Designing a nanobody against a DUF6869 protein

This site on a DUF6869 domain-containing protein from Caulobacteraceae poses a problem of mixed chemistry. Its helices and loops carry many acidic side chains among aromatic and aliphatic ones, so a binder must cover nonpolar surface without leaving buried charges unpaired.

Target sequence: MQTHHAHSNEEISRSWIAHYVRMGRPSSAAEIKAHDDDPDWWAVRTLMELDRQDPARALDITFLIAKGSDDAWVVENLGAGPLEDLIDGDPTLLDAIALETASNPRLKEALQSVWQGEMSDDTWARLRRIAGS

Starting nanobody (VHH): QVQLQESGGGLVQAGGSLRLSCAASGISLSYRSIAWYRQTPGKQRERIAIIKDNGRIRYVDSVKGRFTISRDDAKNTMYLQMNSLIPEDTAVYYCNLEAFAVPGSLDFWGRGTQVTVSS

This is the structural model for those sequences.
Amino acid sequence: MQTHHAHSNEEISRSWIAHYVRMGRPSSAAEIKAHDDDPDWWAVRTLMELDRQDPARALDITFLIAKGSDDAWVVENLGAGPLEDLIDGDPTLLDAIALETASNPRLKEALQSVWQGEMSDDTWARLRRIAGS
Amino acid sequence: QVQLQESGGGLVQAGGSLRLSCAASGISLSYRSIAWYRQTPGKQRERIAIIKDNGRIRYVDSVKGRFTISRDDAKNTMYLQMNSLIPEDTAVYYCNLEAFAVPGSLDFWGRGTQVTVSS
């Protein structure tokens, strides 16, 4: 298994953004192989692995992603992907998220793309308050 | 072309076991959310087990402890091991793959396989 200390948080965040900007919203299944073969796909895999292995670092990277892009597809995937997974895994991360939204408005926007999924109603209500809905 | 193909369904007596398989082609299961759903006539399709793209596994209460979702990335195949079957488990079982994290952006479904549990 690849170690994650080989890349900085900034490198991961830049490549994660580049991946979604380059690929865009999919229009057909034909685009899936290009998506998986994309030279920045490694950053998406890395953030998914960090969600399990080092959630605090994964969260910091989500903050960098939100600061680094206003692309709608990037923001939507940030919310529906790593933010949703992190909050579902440890709802106490909402403490750090709430604090960060004061200086990171795109993070607040990304929270609007989070789905309740398996989150408790209490966690969901707290998330909705932070997102300003 | 992406295809999902279920197999392993059939008739089994209560208390028995079945293992469902779902082979994927045209898309890798790795780093994607994969799930099993089931549907009885006249009811909505219900997700009963999921492996999230981050590897987290969840089950609905009615199957927890009896069913196990798994995958074999080398075979690009997901599985549902079903133990201690009861007549209420009778349903068509579907595999599902979410290509992307954003719901509804691109999903794939198998055709379904019938599981019938006799009392």
């Amino acid at each position: 298994m690849q170690t994650h200390h080989a890349h900085s948080n900034e490198e991961i965040s830049r490549s994660w953004i580049a991946h979604y900007v380059r690929m865009g919203r999919p229009s057909s299944a034909a685009e899936i192989k290009a998506h998986d073969d994309d030279p920045d796909w490694w950053a998406v895999r890395t953030l998914m692995e960090l969600d399990r292995q080092d959630p605090a670092r994964a969260l910091d990277i989500t903050f960098l992603i939100a600061k680094g892009s206003d692309d709608a597809w990037v923001v939507e995937n940030l919310g529906a992907g790593p933010l949703e997974d992190l909050i579902d895994g440890d709802p106490t991360l909402l403490d750090a998220i709430a604090l960060e939204t004061a200086s990171n408005p795109r993070l607040k926007e990304a929270l609007q793309s989070v789905w309740q999924g398996e989150m408790s109603d209490d966690t969901w209500a707290r998330l909705r308050r932070i997102a300003g809905s | 072309q992406v295809q999902l193909q279920e197999s392993g369904g059939g008739l089994v007596q209560a208390g028995g076991s079945l293992r469902l398989s779902c082979a994927a082609s045209g898309i890798s299961l790795s780093y994607r959310s994969i799930a099993w759903y089931r549907q009885t006539p006249g009811k909505q399709r219900e997700r009963i087990a999921i492996i999230k793209d981050n590897g987290r596994i969840r089950y609905v209460d009615s199957v927890k402890g009896r069913f196990t979702i798994s995958r074999d990335d080398a075979k690009n195949t997901m599985y549902l091991q079903m133990n201690s079957l009861i007549p209420e488990d009778t349903a068509v079982y579907y595999c599902n793959l979410e290509a992307f994290a954003v719901p509804g952006s691109l999903d794939f479904w198998g055709r379904g396989t019938q599981v019938t549990v006799s009392s």

All structures and binding effects here are model predictions, not experimental findings. Numbering is sequential along each chain. Every candidate is made from, and compared with, the reference, meaning the best design so far. Substitutions are always in the binder.

1. Q: Could R32H, N54Y, R56L and R58G tighten the binder's hold? A: No, the predicted hold is looser. The three arginines, one in CDR1 and two in CDR2, give up salt bridges to target Asp36 and Asp88. Tyr54 adds packing around target Met48 and Pro82, but the lost charge pairs probably outweigh it.

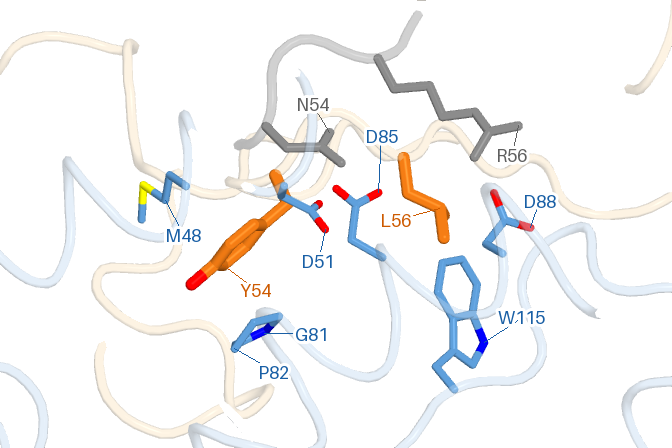
N54Y and R56L near target Met48, Asp51, Asp85 and Asp88, with old side chains gray, new ones orange and target residues blue. The close-ups each come from a single predicted structure, whose polar contacts are dashed; the description keeps to bonds found in a majority of the models.

2. Q: Is the candidate with I27R, R56M and F100P better than, worse than or the same as the reference? A: Far worse in predicted binding, with no reliable placement on the target. In the reference, Ile27 rests on target Ile32, Arg56 pairs with target Asp88, and Phe100 covers target Pro26 and His35. Any of these could matter.

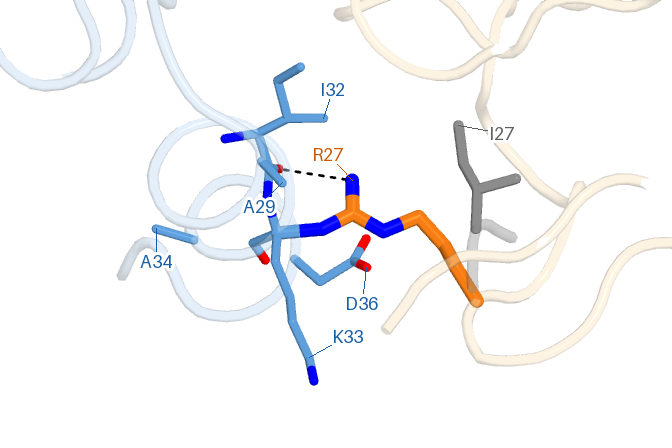
I27R near target Ala29, Ile32 and Asp36.

3. Q: What's the verdict on R32Y? A: Unfavourable, with much weaker predicted binding. This CDR1 position trades its salt bridge to target Asp36 for packing on target Ile32 and His35. The binder shifts, and its Tyr31 loses contact with target Met48 and a hydrogen bond to target Glu49. In this setting, the ring apparently cannot repay those losses.

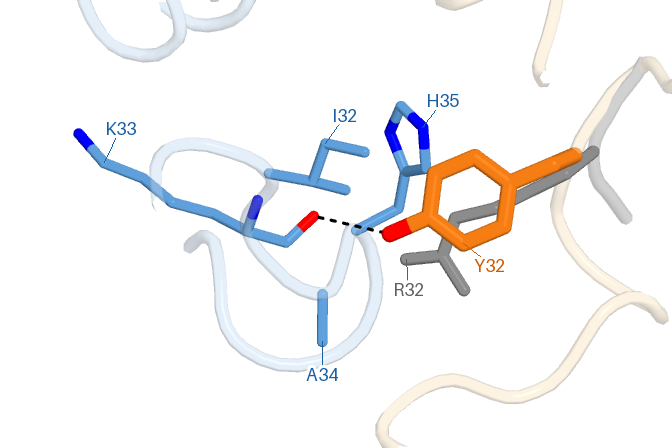
R32Y near target Ile32 and His35, with the old binder laid onto the new pose.

4. Q: Would Y31V count as affinity-maturing? A: No, it erodes predicted affinity. In CDR1, Tyr31 lies against target Arg45, Met48 and Glu49, hydrogen-bonding to the last. Valine keeps only the Arg45 contact, probably because it is short and lacks a hydroxyl.

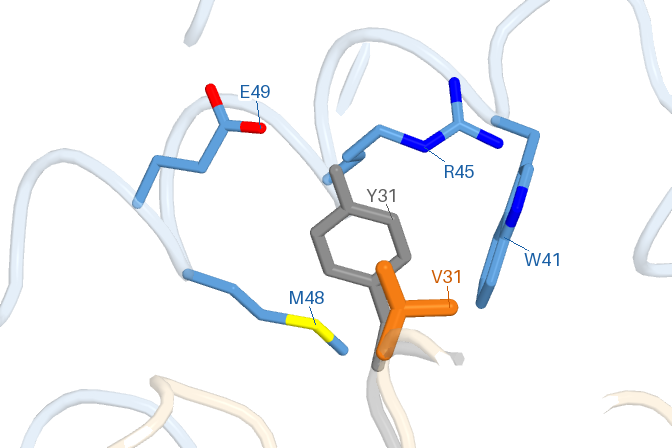
Y31V near target Arg45, Met48 and Glu49.

5. Q: Can the F100L candidate out-bind the reference? A: No, it roughly ties in the prediction. Leucine at this CDR3 position keeps the contacts with target Pro26 and His35 and adds Trp73. An aliphatic side chain seems adequate in this pose, though the reference stays unchanged.

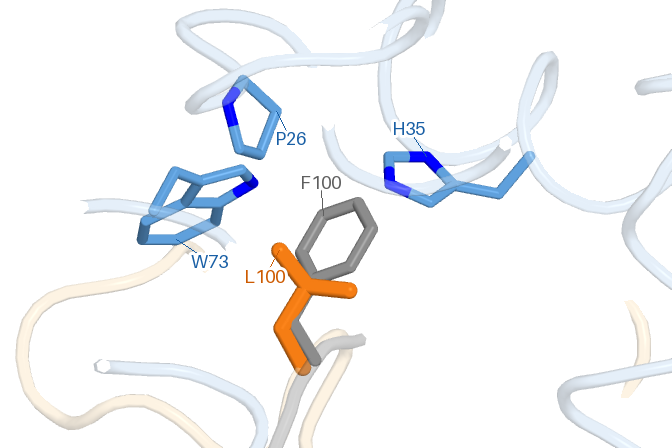
F100L near target Pro26, His35 and Trp73.

6. Q: Could Y31V, R32Y and N54T give a tighter hold? A: No, the computed hold is far looser, and no dependable pose emerges. Two of these substitutions already fare poorly alone. The third replaces Asn54, which hydrogen-bonds to target Asp51, but its share cannot be separated.

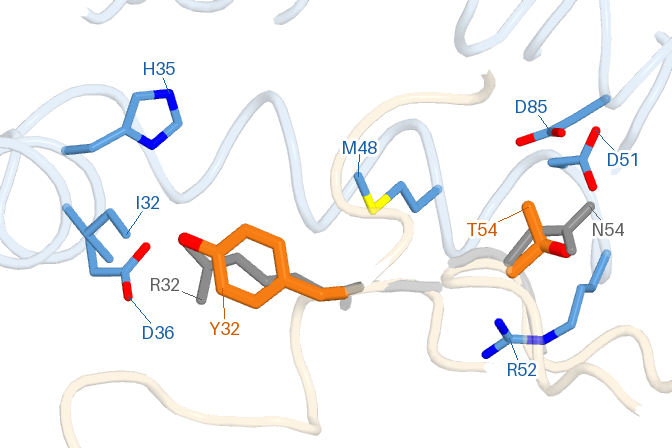
N54T and R32Y near target Asp36, Asp51 and Asp85, with the candidate laid onto the earlier design's pose.

7. Q: Is the D107S candidate better, worse or the same? A: Better in predicted binding, and it becomes the reference. Neither side chain at this CDR3 position steadily touches the target, so contacts do not explain the gain. Removing a negative charge may suit an acidic partner, or the loop's shape may change.

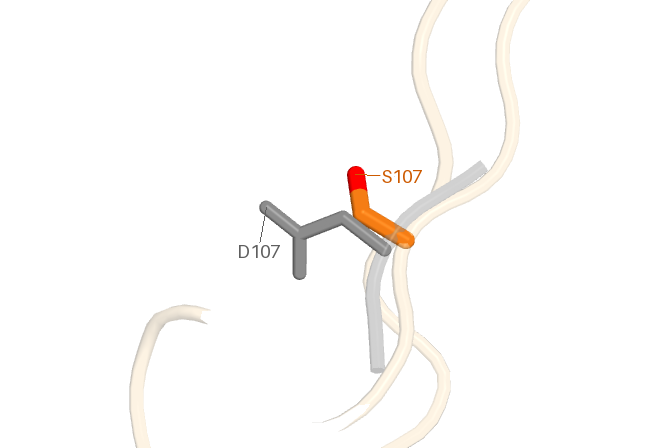
D107S, with no target residue close enough to be drawn.

8. Q: What's the verdict on R32N, N54H and V102I? A: Unfavourable: predicted binding is much weaker, with no trustworthy pose. Arg32 can no longer pair with target Asp36. Larger side chains also replace Asn54, beside target Asp51, Arg52 and Asp85, and Val102, against target Trp73, Glu76 and Asn77. Lost charge and crowding are both plausible causes.

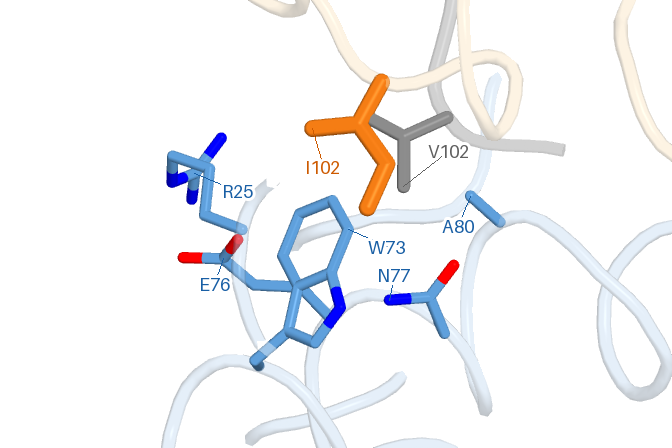
V102I near target Trp73, Glu76 and Asn77.

9. Q: Would R32Y, I34V, R58K and A99P together mature affinity? A: Yes, predicted affinity rises, and all four enter the reference. In a shifted pose, CDR2's Lys58 keeps arginine's salt bridge to target Asp88, adds one to Glu84, and both packs against Trp115 and hydrogen-bonds to its backbone. Binder Tyr32 and Pro99 rest on target Ile32, Val34 makes no lasting contact, and Tyr31 loses several. Since R32Y is costly alone, its companions apparently compensate, though none can be credited individually.

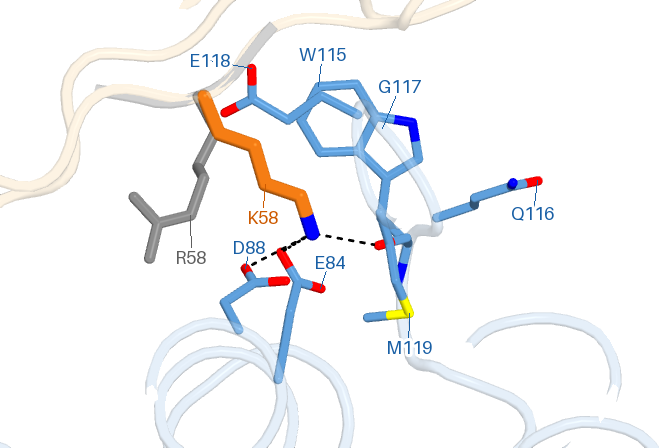
R58K near target Glu84, Asp88, Trp115 and Glu118, with the old binder laid onto the new pose.

10. Q: Can the candidate with I27W, K52Y and F100L out-bind the reference? A: No, it is predicted to fall far short and finds no convincing pose. Tyrosine cannot replace the salt bridges from Lys52 to target Glu84 and Asp85, and Trp27 adds bulk where isoleucine meets target Ile32. Phe100 now covers target Tyr20, Met23, Pro26 and Trp73, so leucine may no longer be harmless.

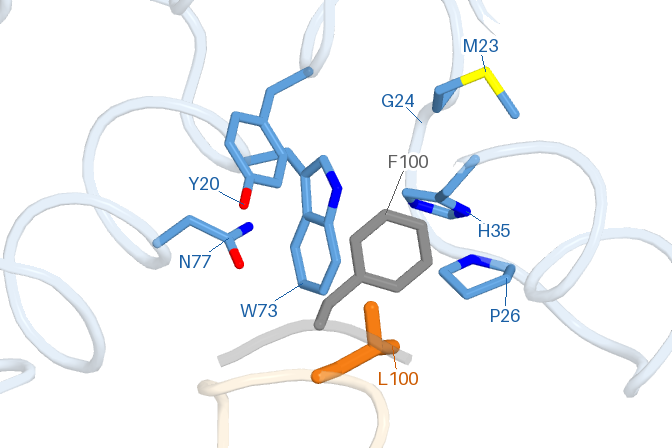
F100L near target Tyr20, Met23, Pro26 and Trp73.

11. Q: Could Y32N, G55L, R56Q and K58R tighten the hold? A: No, the modelled hold is far looser. The pose moves, Asn32 leaves target Ile32, and Gln56 lacks the salt bridge that Arg56 makes to target Asp51 in the reference. Arg58 retains only target Asp88, and binder Lys52 loses target Glu84. Leu55 gains packing on target Arg52 and binder Tyr31 recovers its contacts, which seems little return for a depleted charge network.

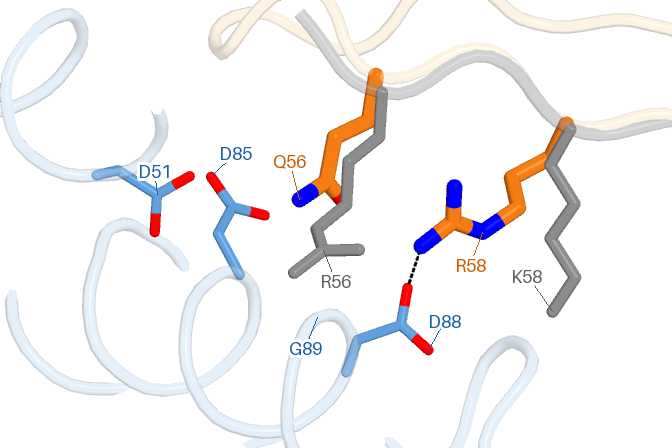
K58R and R56Q near target Asp51, Asp85 and Asp88, with the old binder laid onto the new pose.

12. Q: Is the candidate with I50Y, I57L and S105G better, worse or the same? A: Far worse in predicted binding, with its placement uncertain. In the reference, CDR2's Ile50 and Ile57 only graze target Trp115 and Glu118, respectively, while CDR3's Ser105 rests on target Trp73. Such modest contacts do not explain the drop; altered loop shape might.

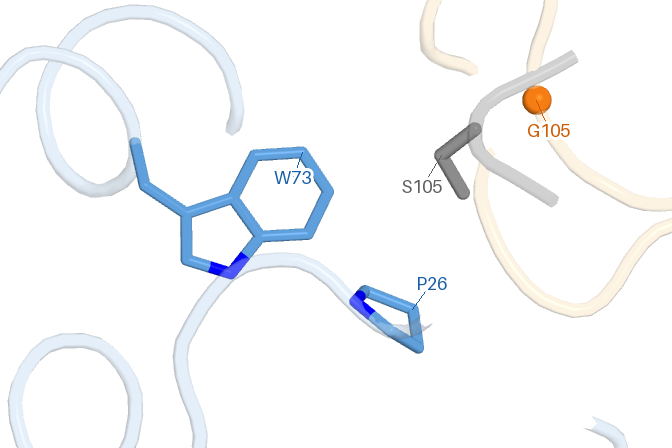
S105G near target Pro26 and Trp73.

13. Q: What's the verdict on Y32K, N54S, K58R and F100L? A: Unfavourable, with weaker predicted binding. As the binder shifts, Lys32 pairs with target Asp36 instead of packing on Ile32. Ser54 keeps a hydrogen bond to target Asp85 but loses Met48. Arg58 pairs with target Asp88 and Glu118 but leaves Glu84 and Trp115, and Leu100 misses target Tyr20 and Met23. New salt bridges apparently cannot offset the combined losses.

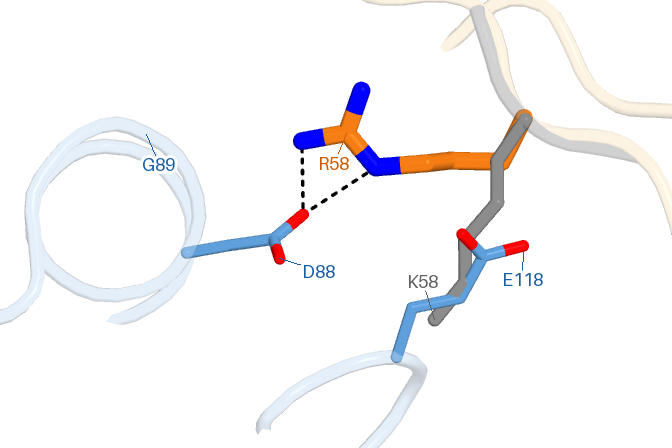
K58R near target Asp88 and Glu118, with the old binder laid onto the new pose.

14. Q: Would N54G, Y59M, F100L and L106Y count as affinity-maturing? A: No, they sharply erode predicted affinity. Gly54 gives up target Met48 and Asp85, and Leu100 again lacks target Tyr20 and Met23. Met59 keeps a backbone hydrogen bond to target Glu118, while CDR3's Tyr106 trades target Pro26 for Ser27 and Ser28. Thinner nonpolar packing may contribute, but no single cause is isolated.

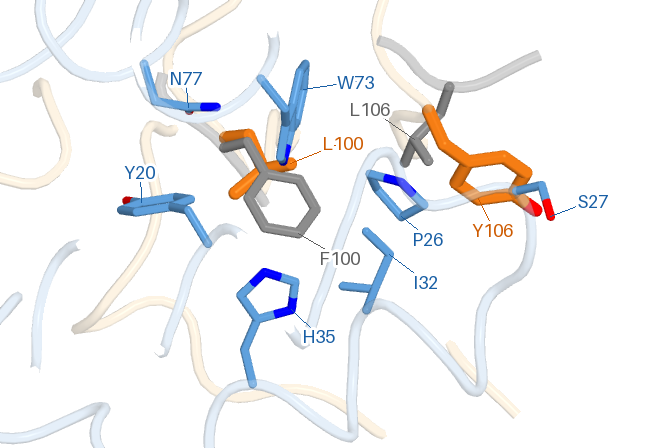
F100L and L106Y near target Tyr20, Pro26, Ser27, Ile32 and Trp73.

15. Q: Can the K52R candidate out-bind the reference? A: No, it falls far short in the prediction. Arginine keeps the salt bridges to target Glu84 and Asp85 and adds a hydrogen bond to the backbone of target Ala80. However, binder Asn54 loses its hydrogen bond to target Asp85, and binder Lys58 loses its bond to target Trp115. The broader guanidinium group probably disturbs these CDR2 neighbours despite conserving charge.

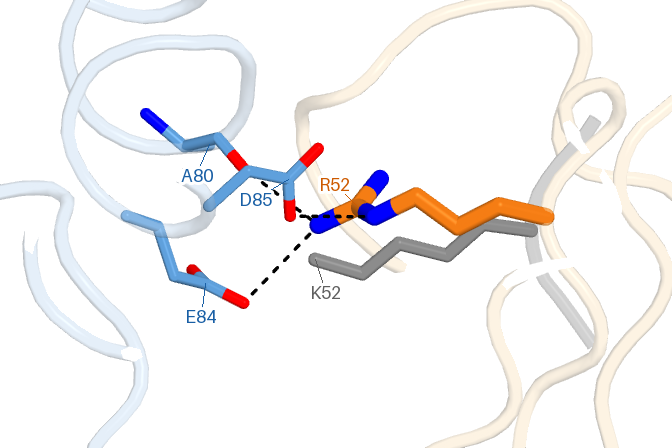
K52R near target Ala80, Glu84 and Asp85.

16. Q: Could V102N give a tighter hold? A: No, the predicted hold is far looser. Valine fits against target Trp73, Glu76 and Asn77, whereas asparagine only brushes Glu76 and Ala80. Binder Ser105 also leaves target Trp73, and binder Ala101 loses a backbone hydrogen bond to target Asn77. A polar amide seems poorly suited to seating CDR3 beside the tryptophan.

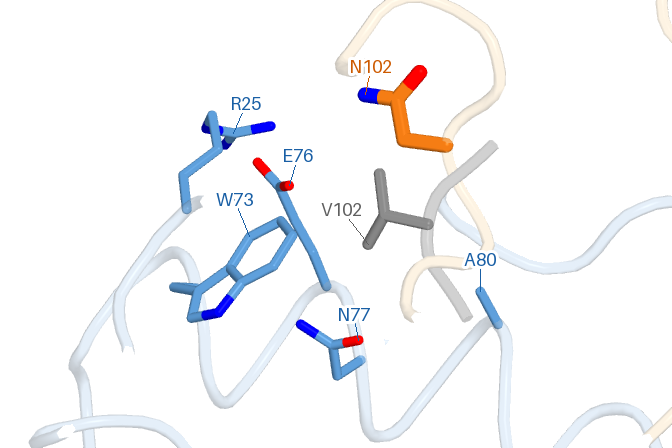
V102N near target Trp73, Glu76, Asn77 and Ala80.

17. Q: Is the candidate with S28P, S33Y and D53I better, worse or the same? A: Better in predicted binding, and all three are kept. In CDR2, Ile53 packs against target Met48, which aspartate only skims. In CDR1, Tyr33 lightly touches that methionine, while Pro28 makes no stable contact. Replacing a carboxylate with hydrocarbon beside methionine plausibly helps, but the gain belongs to the group.

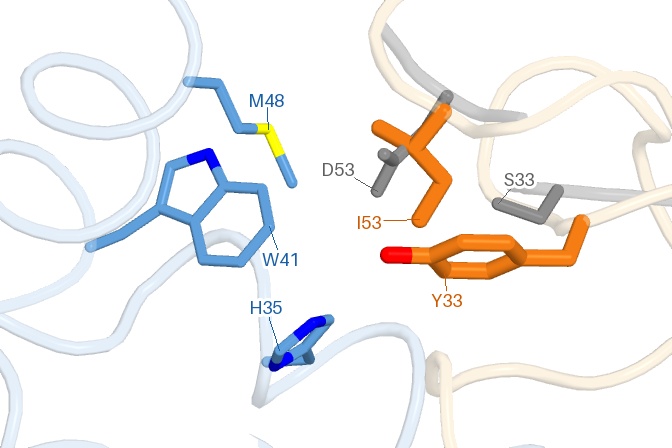
D53I and S33Y near target His35, Trp41 and Met48.

Candidate 17 is the best design overall, with a confidently modelled interface and far better predicted binding than the start. It carries S28P, R32Y, S33Y, I34V, D53I, R58K, A99P and D107S.

Final sequence: QVQLQESGGGLVQAGGSLRLSCAASGIPLSYYYVAWYRQTPGKQRERIAIIKINGRIKYVDSVKGRFTISRDDAKNTMYLQMNSLIPEDTAVYYCNLEPFAVPGSLSFWGRGTQVTVSS

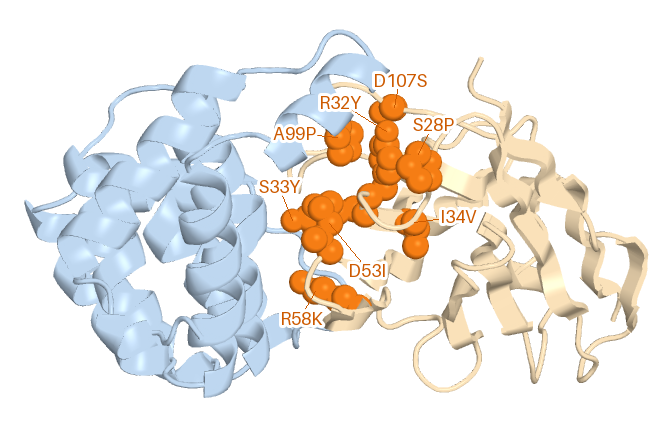
The final complex, with the target pale blue, the binder pale orange and side chains that differ from the start as orange spheres.

What does this target want from a binder? The predictions favor positive charge in CDR2, with a particular shape: Lys52 against target Glu84 and Asp85, Arg56 against target Asp51, and Lys58 between target Glu84, Asp88 and Trp115. They also favor keeping Asn54, which hydrogen-bonds to target Asp85. Of these positions, only 52 is tested alone.

Elsewhere they favor nonpolar side chains: Val102 against target Trp73, Phe100 across target Tyr20, Met23, Pro26 and Trp73, and Ile53 on target Met48. Binder Tyr32, Pro99, Leu106 and Phe108 gather around target Ile32, although Tyr32 is favored only alongside other substitutions.

The predictions argue against arginine at binder position 52, asparagine at 102, aspartate at 107, and combinations that strip CDR2 of its positive charges. They also caution that a substitution's value can change with its neighbours and the pose.